# Mutating a nanobody against a virion structural protein

The target is a virion structural protein, or possibly one domain of it: MIHNPKVHGPLLRVKSHYNLSSNDFVVTGMAALAVSVRRQIDPQHISISIKKDVWDKLIAKYPNLKAETVKNSIRNQRYIRLLSDVYAECEDVPSKDINWYSGYQFLKANVLKKELIGLRAEATKKKNQEFYDKLLEQFK

Our starting nanobody, numbered sequentially like the target, is: EVQLVESGGGLVQAGGSLGLSCSASGLTYRWRARGWYRQAPGKQREFVARISGGGSTDYADTVKGRFTISRDNAKNTVYLQMNSLKPEDTAVYYCSSSSGFFVLYWGQGTLVTVSS

Predicted complex (target, then binder):
């Protein structure tokens, strides 16, 4: 069981709404970090990677889904918005980068850390630099 | 460290074609979605096209049917083929790579000028 309701709740809702199974997607970003470090971090927005074959069926079944810029993002990344708090990309995450936890797929901690290091290196505002530094401290 | 480098920009006459490419070094997650954005003088940066790691594509309405995004995962390179170019396509074109943290990695940009 995922012991973070700010992660588990949205995942249950997106599965129910779109008739997805846990095998259909990989949780990435802040949500995956929160679970990986076993902390009650509110990710605010859930990022999931959906395999191409599932993605194609999803888009065909829900033709009104459109890419949107995520509000409150530090940068303007476009995602397909599945729910108010769940966003998706069509990405086939290699099995070597996936960790299974409580019946869900999560991006591995070392992959998350490498992404954060890259984002930290590009950050120019002190507030954003401090934010990434705090997250990186979670990975001993 | 991730470094995205665009190339292929230049001057082209209206109705012409131009191909852009974006190579990546240090990008260890080739399965991440890639994209193109553009910024005309005095305007905000706007979305042009994106391509998922799995090859699924999405385009801005203003370029649909004229522009084609593609990728070569072996070369870690993304391309933008621009056909039927118009003066309003004049902009600095930036390639991007996505992350799970809702923040894009950006290249430095390449200028495309479309003359009448």
């Amino acid at each position: 069981m995922i012991h973070n309701p700010k992660v588990h709740g949205p995942l249950l809702r997106v599965k129910s709404h779109y008739n997805l199974s846990s095998n259909d997607f990989v949780v990435t970003g802040m949500a995956a970090l929160a679970v990986s470090v076993r902390r009650q971090i509110d990710p605010q927005h859930i990022s999931i990677s959906i395999k191409k074959d599932v993605w194609d069926k999803l888009i065909a079944k829900y033709p009104n889904l459109k890419a949107e810029t995520v509000k409150n993002s530090i940068r303007n990344q476009r995602y397909i918005r599945l729910l108010s708090d769940v966003y998706a990309e069509c990405e086939d995450v290699p099995s070597k980068d996936i960790n299974w936890y409580s019946g869900y797929q999560f991006l591995k901690a070392n992959v998350l850390k490498k992404e954060l290091i890259g984002l930290r290196a590009e950050a120019t505002k002190k507030k954003n630099q401090e934010f990434y530094d705090k997250l990186l401290e979670q990975f001993k | 460290e991730v470094q995205l480098v665009e190339s292929g920009g230049g001057l082209v006459q209206a109705g012409g074609s131009l191909g852009l490419s974006c190579s990546a070094s240090g990008l260890t997650y080739r399965w991440r979605a890639r994209g193109w954005y553009r910024q005309a003088p005095g305007k905000q940066r706007e979305f042009v096209a994106r391509i998922s790691g799995g090859g699924s594509t999405d385009y801005a309405d203003t370029v649909k049917g004229r522009f084609t995004i593609s990728r070569d995962n072996a070369k870690n390179t993304v391309y933008l083929q621009m056909n039927s170019l118009k003066p309003e396509d004049t902009a600095v074109y930036y390639c991007s790579s996505s992350s799970g943290f809702f923040v894009l990695y950006w290249g430095q940009g390449t200028l495309v000028t479309v003359s009448s």

Every structure and binding effect we discuss is predicted by computation rather than measured.

## 1. S52V + G54Q

We compute S52V + G54Q against the starting design, and the result is negative for binding. In the binder's CDR2, Ser52 hydrogen-bonds to the backbone of target Cys90, which valine's side chain cannot do. Gln54 gains contact with target Asp92, but binder Gly53 and Ser99 lose backbone hydrogen bonds, probably a poor trade. The start remains our working design.

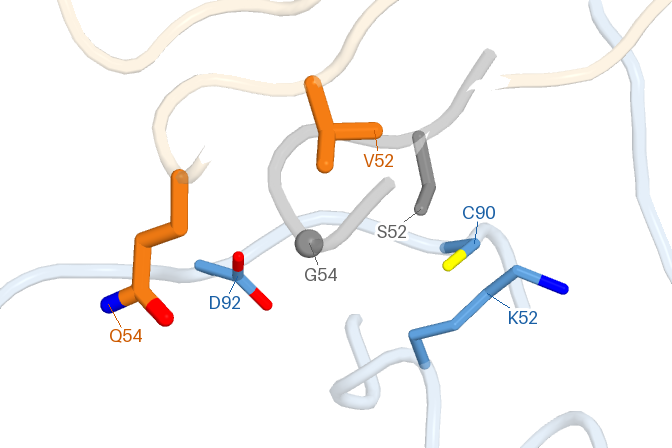
S52V + G54Q beside target Lys52, Cys90 and Asp92, with old side chains gray, new ones orange and target residues blue. The close-ups each come from a single predicted structure, whose polar contacts are dashed; the text follows the consensus of the predictions, so the two can differ.

## 2. S98D + L104Q

In this binder, S98D + L104Q is predicted to reduce binding. Both mutations sit in CDR3, where Ser98 hydrogen-bonds to target Glu91 and Leu104 rests against target Asn76 and Gln77. The variant has no reliable placement, so we cannot read its contacts. Aspartate might repel Glu91, but either mutation could be responsible.

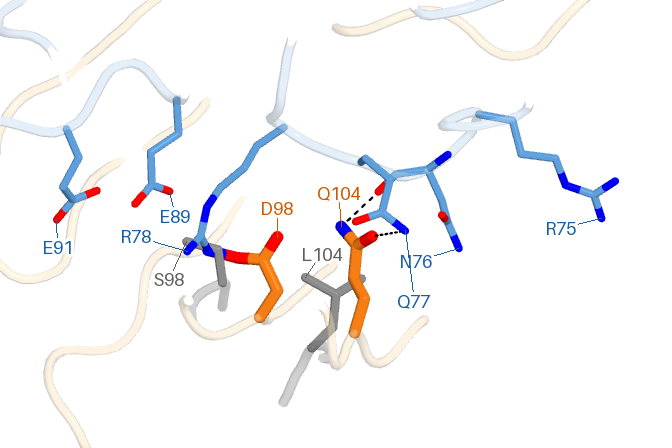
S98D + L104Q with target Asn76, Gln77 and Glu91.

## 3. F101V + L104M

The predicted grip of the F101V + L104M variant loosens sharply. Binder Phe101 sits in a greasy pocket lined by target Met30, Leu33, Leu112, Leu116 and Leu119. Valine may be too short to fill it, though we have also replaced Leu104, and no trustworthy complex emerges to separate the effects.

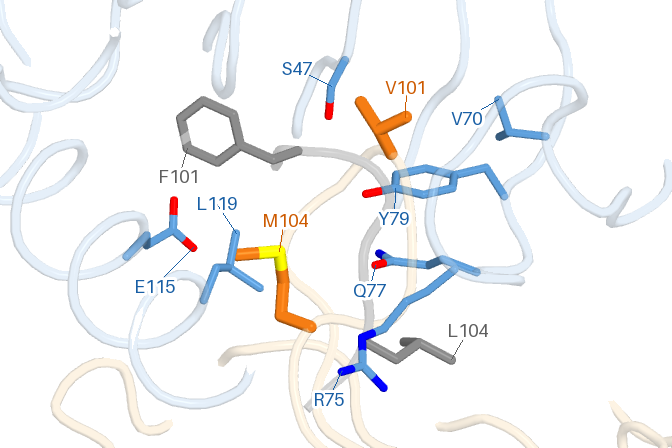
F101V + L104M laid onto the earlier pose, near target Gln77, Glu115 and Leu119.

## 4. G54Y + F102M

Against the working design, G54Y + F102M computes as strongly negative for binding. Binder Gly54 only grazes the target, while Phe102 lies against target His45, Ser47, Val70, Tyr79 and Tyr87. We add bulk to CDR2 and put a flexible chain in place of a CDR3 ring. With the resulting arrangement uncertain, we cannot say which matters.

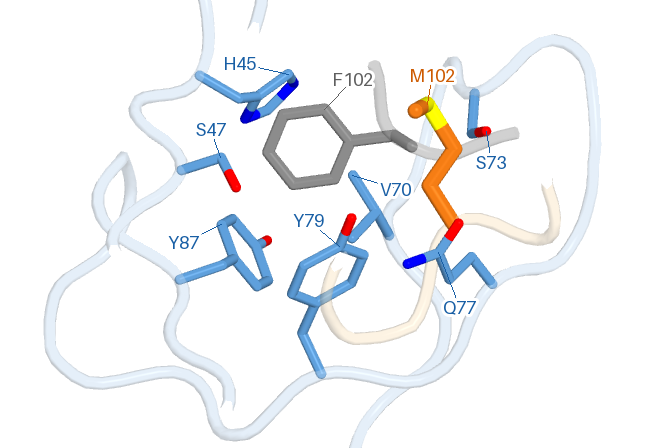
F102M laid onto the earlier pose, among target His45, Val70, Tyr79 and Tyr87.

## 5. R32K + F102H

Here, R32K + F102H greatly reduces predicted binding. Arg32, in the binder's CDR1, forms salt bridges with target Glu91 and Glu115. Lysine keeps the charge but lacks the broad, forked tip that may help span these acids, while histidine makes binder position 102 more polar. The variant finds no convincing fit, so the cause stays open.

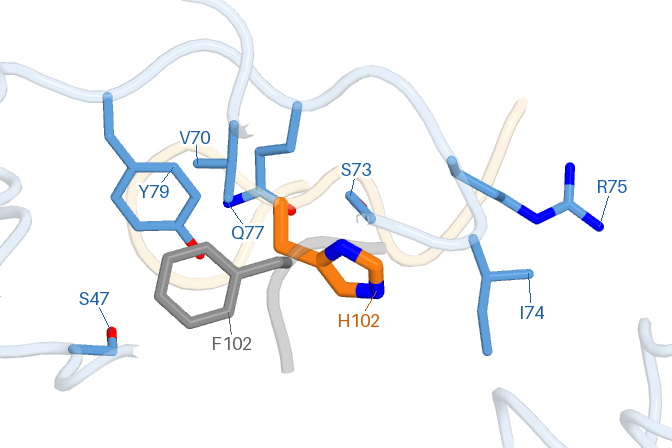
F102H laid onto the earlier pose, near target Ser47, Val70 and Tyr79.

## 6. F101S + Y105E

With F101S + Y105E, the modelled grip loosens considerably. Serine offers little to the hydrophobic pocket that binder Phe101 occupies. Glutamate removes a CDR3 ring that lies on target Gly118 and Leu119 and hydrogen-bonds to the backbone of Glu115, putting negative charge near that acid. Either could explain why no dependable complex appears.

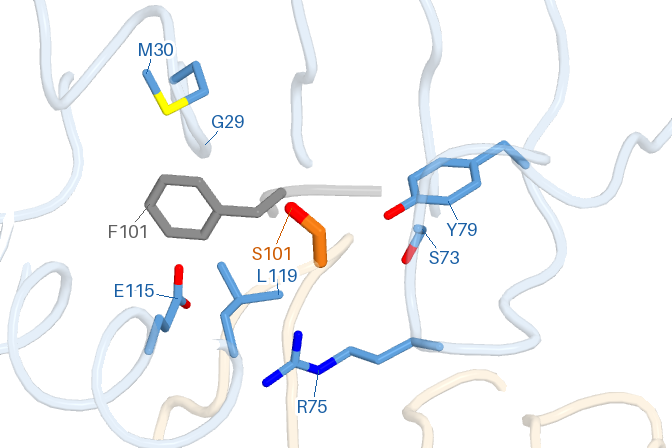
F101S with target Gly29, Met30, Glu115 and Leu119.

## 7. S52W + L104N

The computed comparison of S52W + L104N with the working design is strongly negative for binding. Tryptophan may crowd the spot where binder Ser52 meets target Cys90, and asparagine replaces the leucine beside target Asn76 and Gln77. The variant's position is too uncertain to confirm either problem.

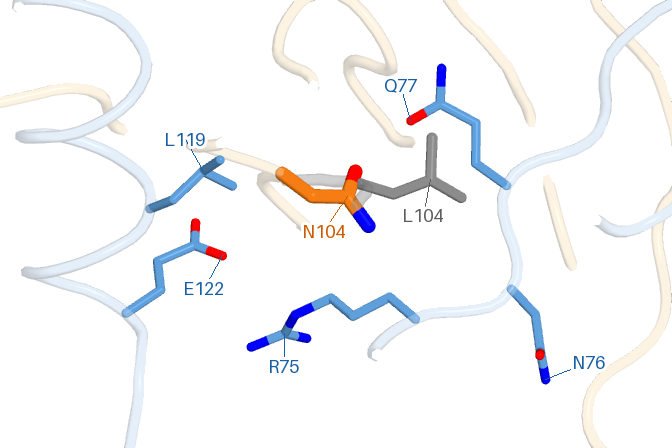
L104N laid onto the earlier pose, beside target Arg75, Asn76 and Gln77.

## 8. L104Y

In this nanobody, L104Y is expected to reduce binding greatly. This lone mutation is enough to leave the complex unresolved. Leucine's compact, branched shape may suit the surface at target Asn76 and Gln77 better than a long ring does. That also cautions us against blaming the partner mutations in earlier steps that replaced Leu104.

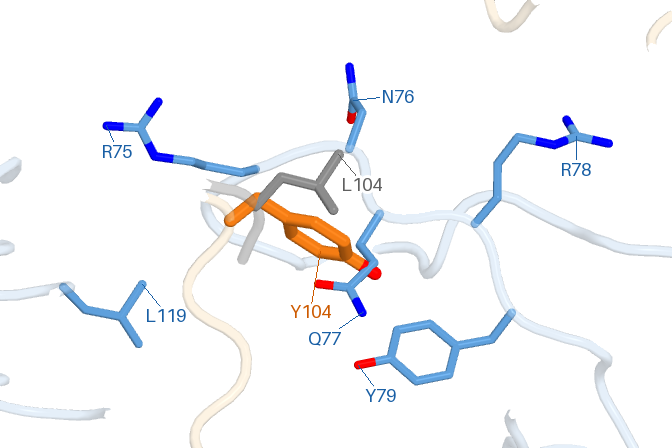
L104Y laid onto the earlier pose, near target Asn76, Gln77 and Arg78.

## 9. W31Y

The W31Y variant's predicted hold on the target slackens drastically. In the binder's CDR1, Trp31 covers target Glu91, Val93, Pro94 and Leu107. With tyrosine there is no credible placement, suggesting that this patch needs the broader face of tryptophan. Our working design is still the start.

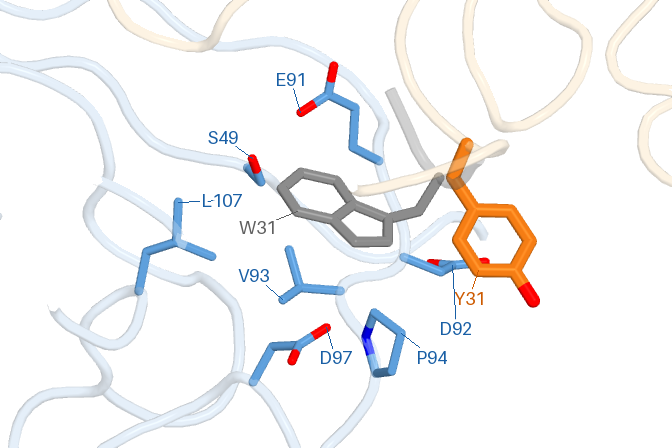
W31Y with target Glu91, Val93, Pro94 and Leu107.

## 10. S99T + G100S

We compute S99T + G100S against the working design, and it is positive for binding. In CDR3, Thr99 keeps serine's backbone hydrogen bonds to target Gln77 and Tyr79 while adding contact with Leu119. Where glycine only brushed the surface, Ser100 hydrogen-bonds to target Glu115 through both backbone and side chain.

Binder residues 102 and 104 also gain backbone bonds to target Gln77 and Asn76, respectively, so the loop seems better seated. We carry both mutations forward, without knowing their separate shares.

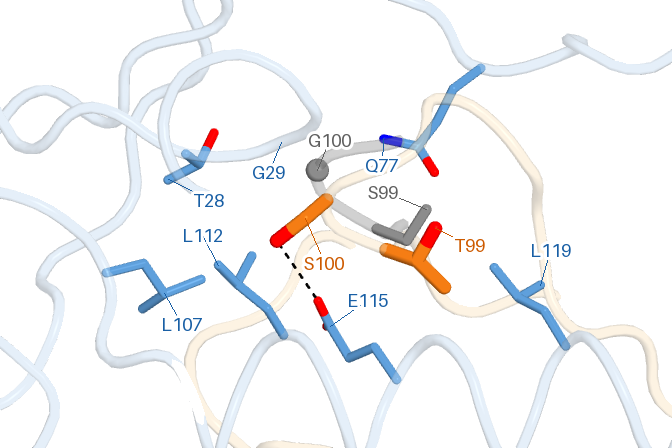
S99T + G100S with target Gly29, Gln77, Glu115 and Leu119.

## 11. Y29F + F102G

In this binder, Y29F + F102G boosts predicted binding. Phe29, in CDR1, keeps tyrosine's contacts with target Val111 and Glu115 and also touches Lys114. Gly102 gives up all the ring's packing but retains the backbone bonds to target Asn76 and Gln77.

Binder Ser100 and Phe101 gain backbone bonds to target Gly29 and Arg75, respectively, although Arg32 loses its bridge to target Glu91. Perhaps glycine lets the loop settle in a way methionine and histidine would not, but those came with other partners and an earlier design. Both mutations join the working design.

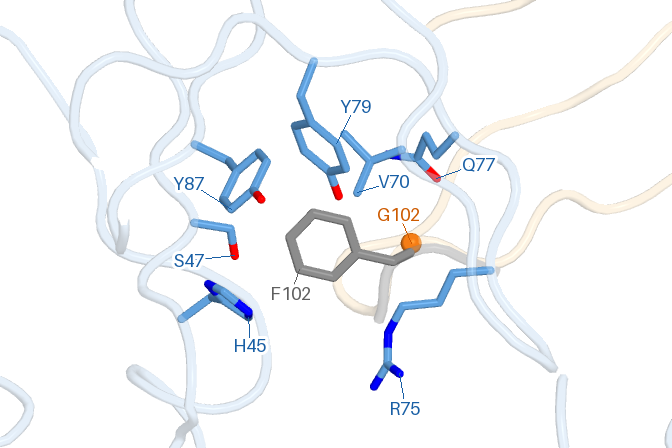
F102G among target Val70, Arg75, Gln77 and Tyr79.

## 12. T99L

The modelled grip of the T99L variant loosens. Leucine touches target Glu115 as well as Leu119, but loses threonine's backbone bond to target Gln77, and binder Ser100 loses its bond to target Gly29. Despite gains elsewhere, including a restored bridge from binder Arg32 to target Glu91, the larger side chain seems to unseat CDR3. We keep threonine.

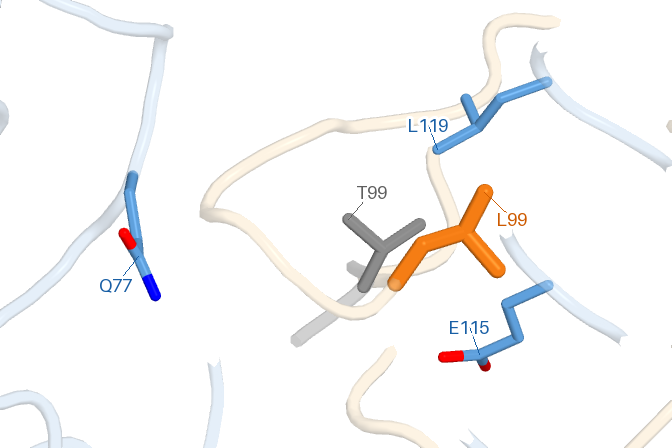
T99L with target Gln77, Glu115 and Leu119.

## 13. S56N

Computed against the working design, S56N is positive for binding. At this CDR2 position, serine touches target Cys90, while the longer asparagine also reaches target Lys52. Binder Arg32 regains its bridge to target Glu91, though binder Ser52 slips off Cys90. The extra reach plausibly helps, and we carry Asn56 forward.

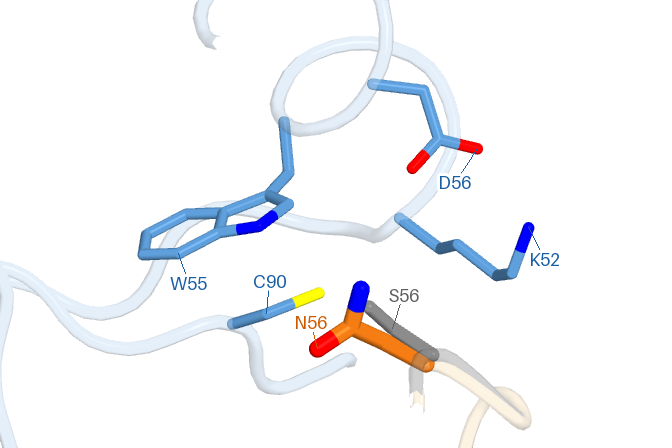
S56N beside target Lys52, Trp55, Asp56 and Cys90.

## 14. W31F + F101M

In this design, W31F + F101M is predicted to reduce binding severely. Binder Trp31 now also hydrogen-bonds to target Asp97. Phenylalanine cannot, and it touches only target Pro94 and Val111. Met101 stays in the pocket but misses target Leu112 and Leu116, and the bridge from binder Arg32 to target Glu91 breaks. Both anchors appear less complete, and we retain the original rings.

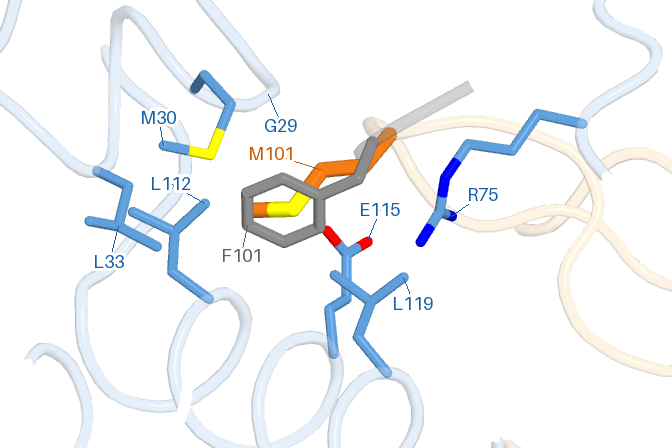
F101M among target Met30, Leu33, Leu112 and Leu119.

## 15. A33V + G55L

The predicted grip of the A33V + G55L variant loosens markedly. In CDR1, Val33 presses on target Glu89 and Glu91 but loses alanine's backbone bond to Glu91. In CDR2, Leu55 finds no lasting contact, where glycine skimmed target Lys52. Binder Arg50 loses its bond to target Cys90 and approaches target Arg78, a like charge. Added bulk may be shifting this edge of the interface, so we keep neither mutation.

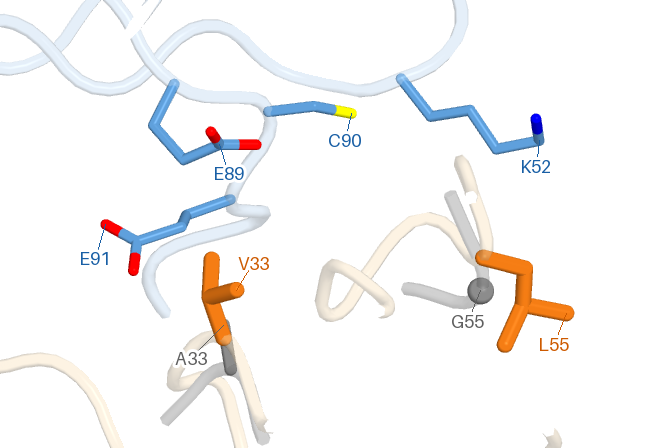
A33V + G55L with target Lys52, Glu89, Cys90 and Glu91.

## What this target wants

The best design comes from step 13, carries Y29F + S56N + S99T + G100S + F102G, and is predicted to bind far better than the start: EVQLVESGGGLVQAGGSLGLSCSASGLTFRWRARGWYRQAPGKQREFVARISGGGNTDYADTVKGRFTISRDNAKNTVYLQMNSLKPEDTAVYYCSSSTSFGVLYWGQGTLVTVSS

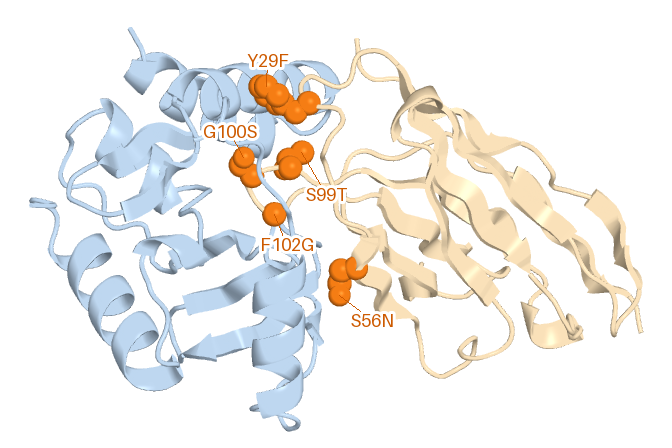
The final complex, with the target pale blue, the binder pale orange and side chains that differ from the start as orange spheres.

The predictions favor aromatic anchors on the binder: Trp31 over target Val93, Pro94 and Leu107, and Phe101 in the pocket around target Met30 and Leu112. Only the tryptophan's role is tested by a lone mutation. Phe29 and Tyr105 add rings against the target's helical stretch from Val111 to Glu122.

They also favor a CDR3 whose backbone bonds to target Asn76 and Gln77, with compact Thr99, Ser100 supplying a hydroxyl for target Glu115, flexible Gly102 and branched Leu104. Binder Asn56 reaches target Lys52. Charges are complementary, with binder Arg32 facing target Glu91 and Glu115, Arg50 facing Glu89, and Asp58 facing Arg78.

The predictions argue against smaller anchors, leucine at binder position 99 and replacing Leu104. Less certainly, because those mutations come in pairs, they discourage bulk at binder positions 33, 52, 54 and 55. Extra packing tends not to pay here when it disturbs the backbone hydrogen bonds that seat the loops.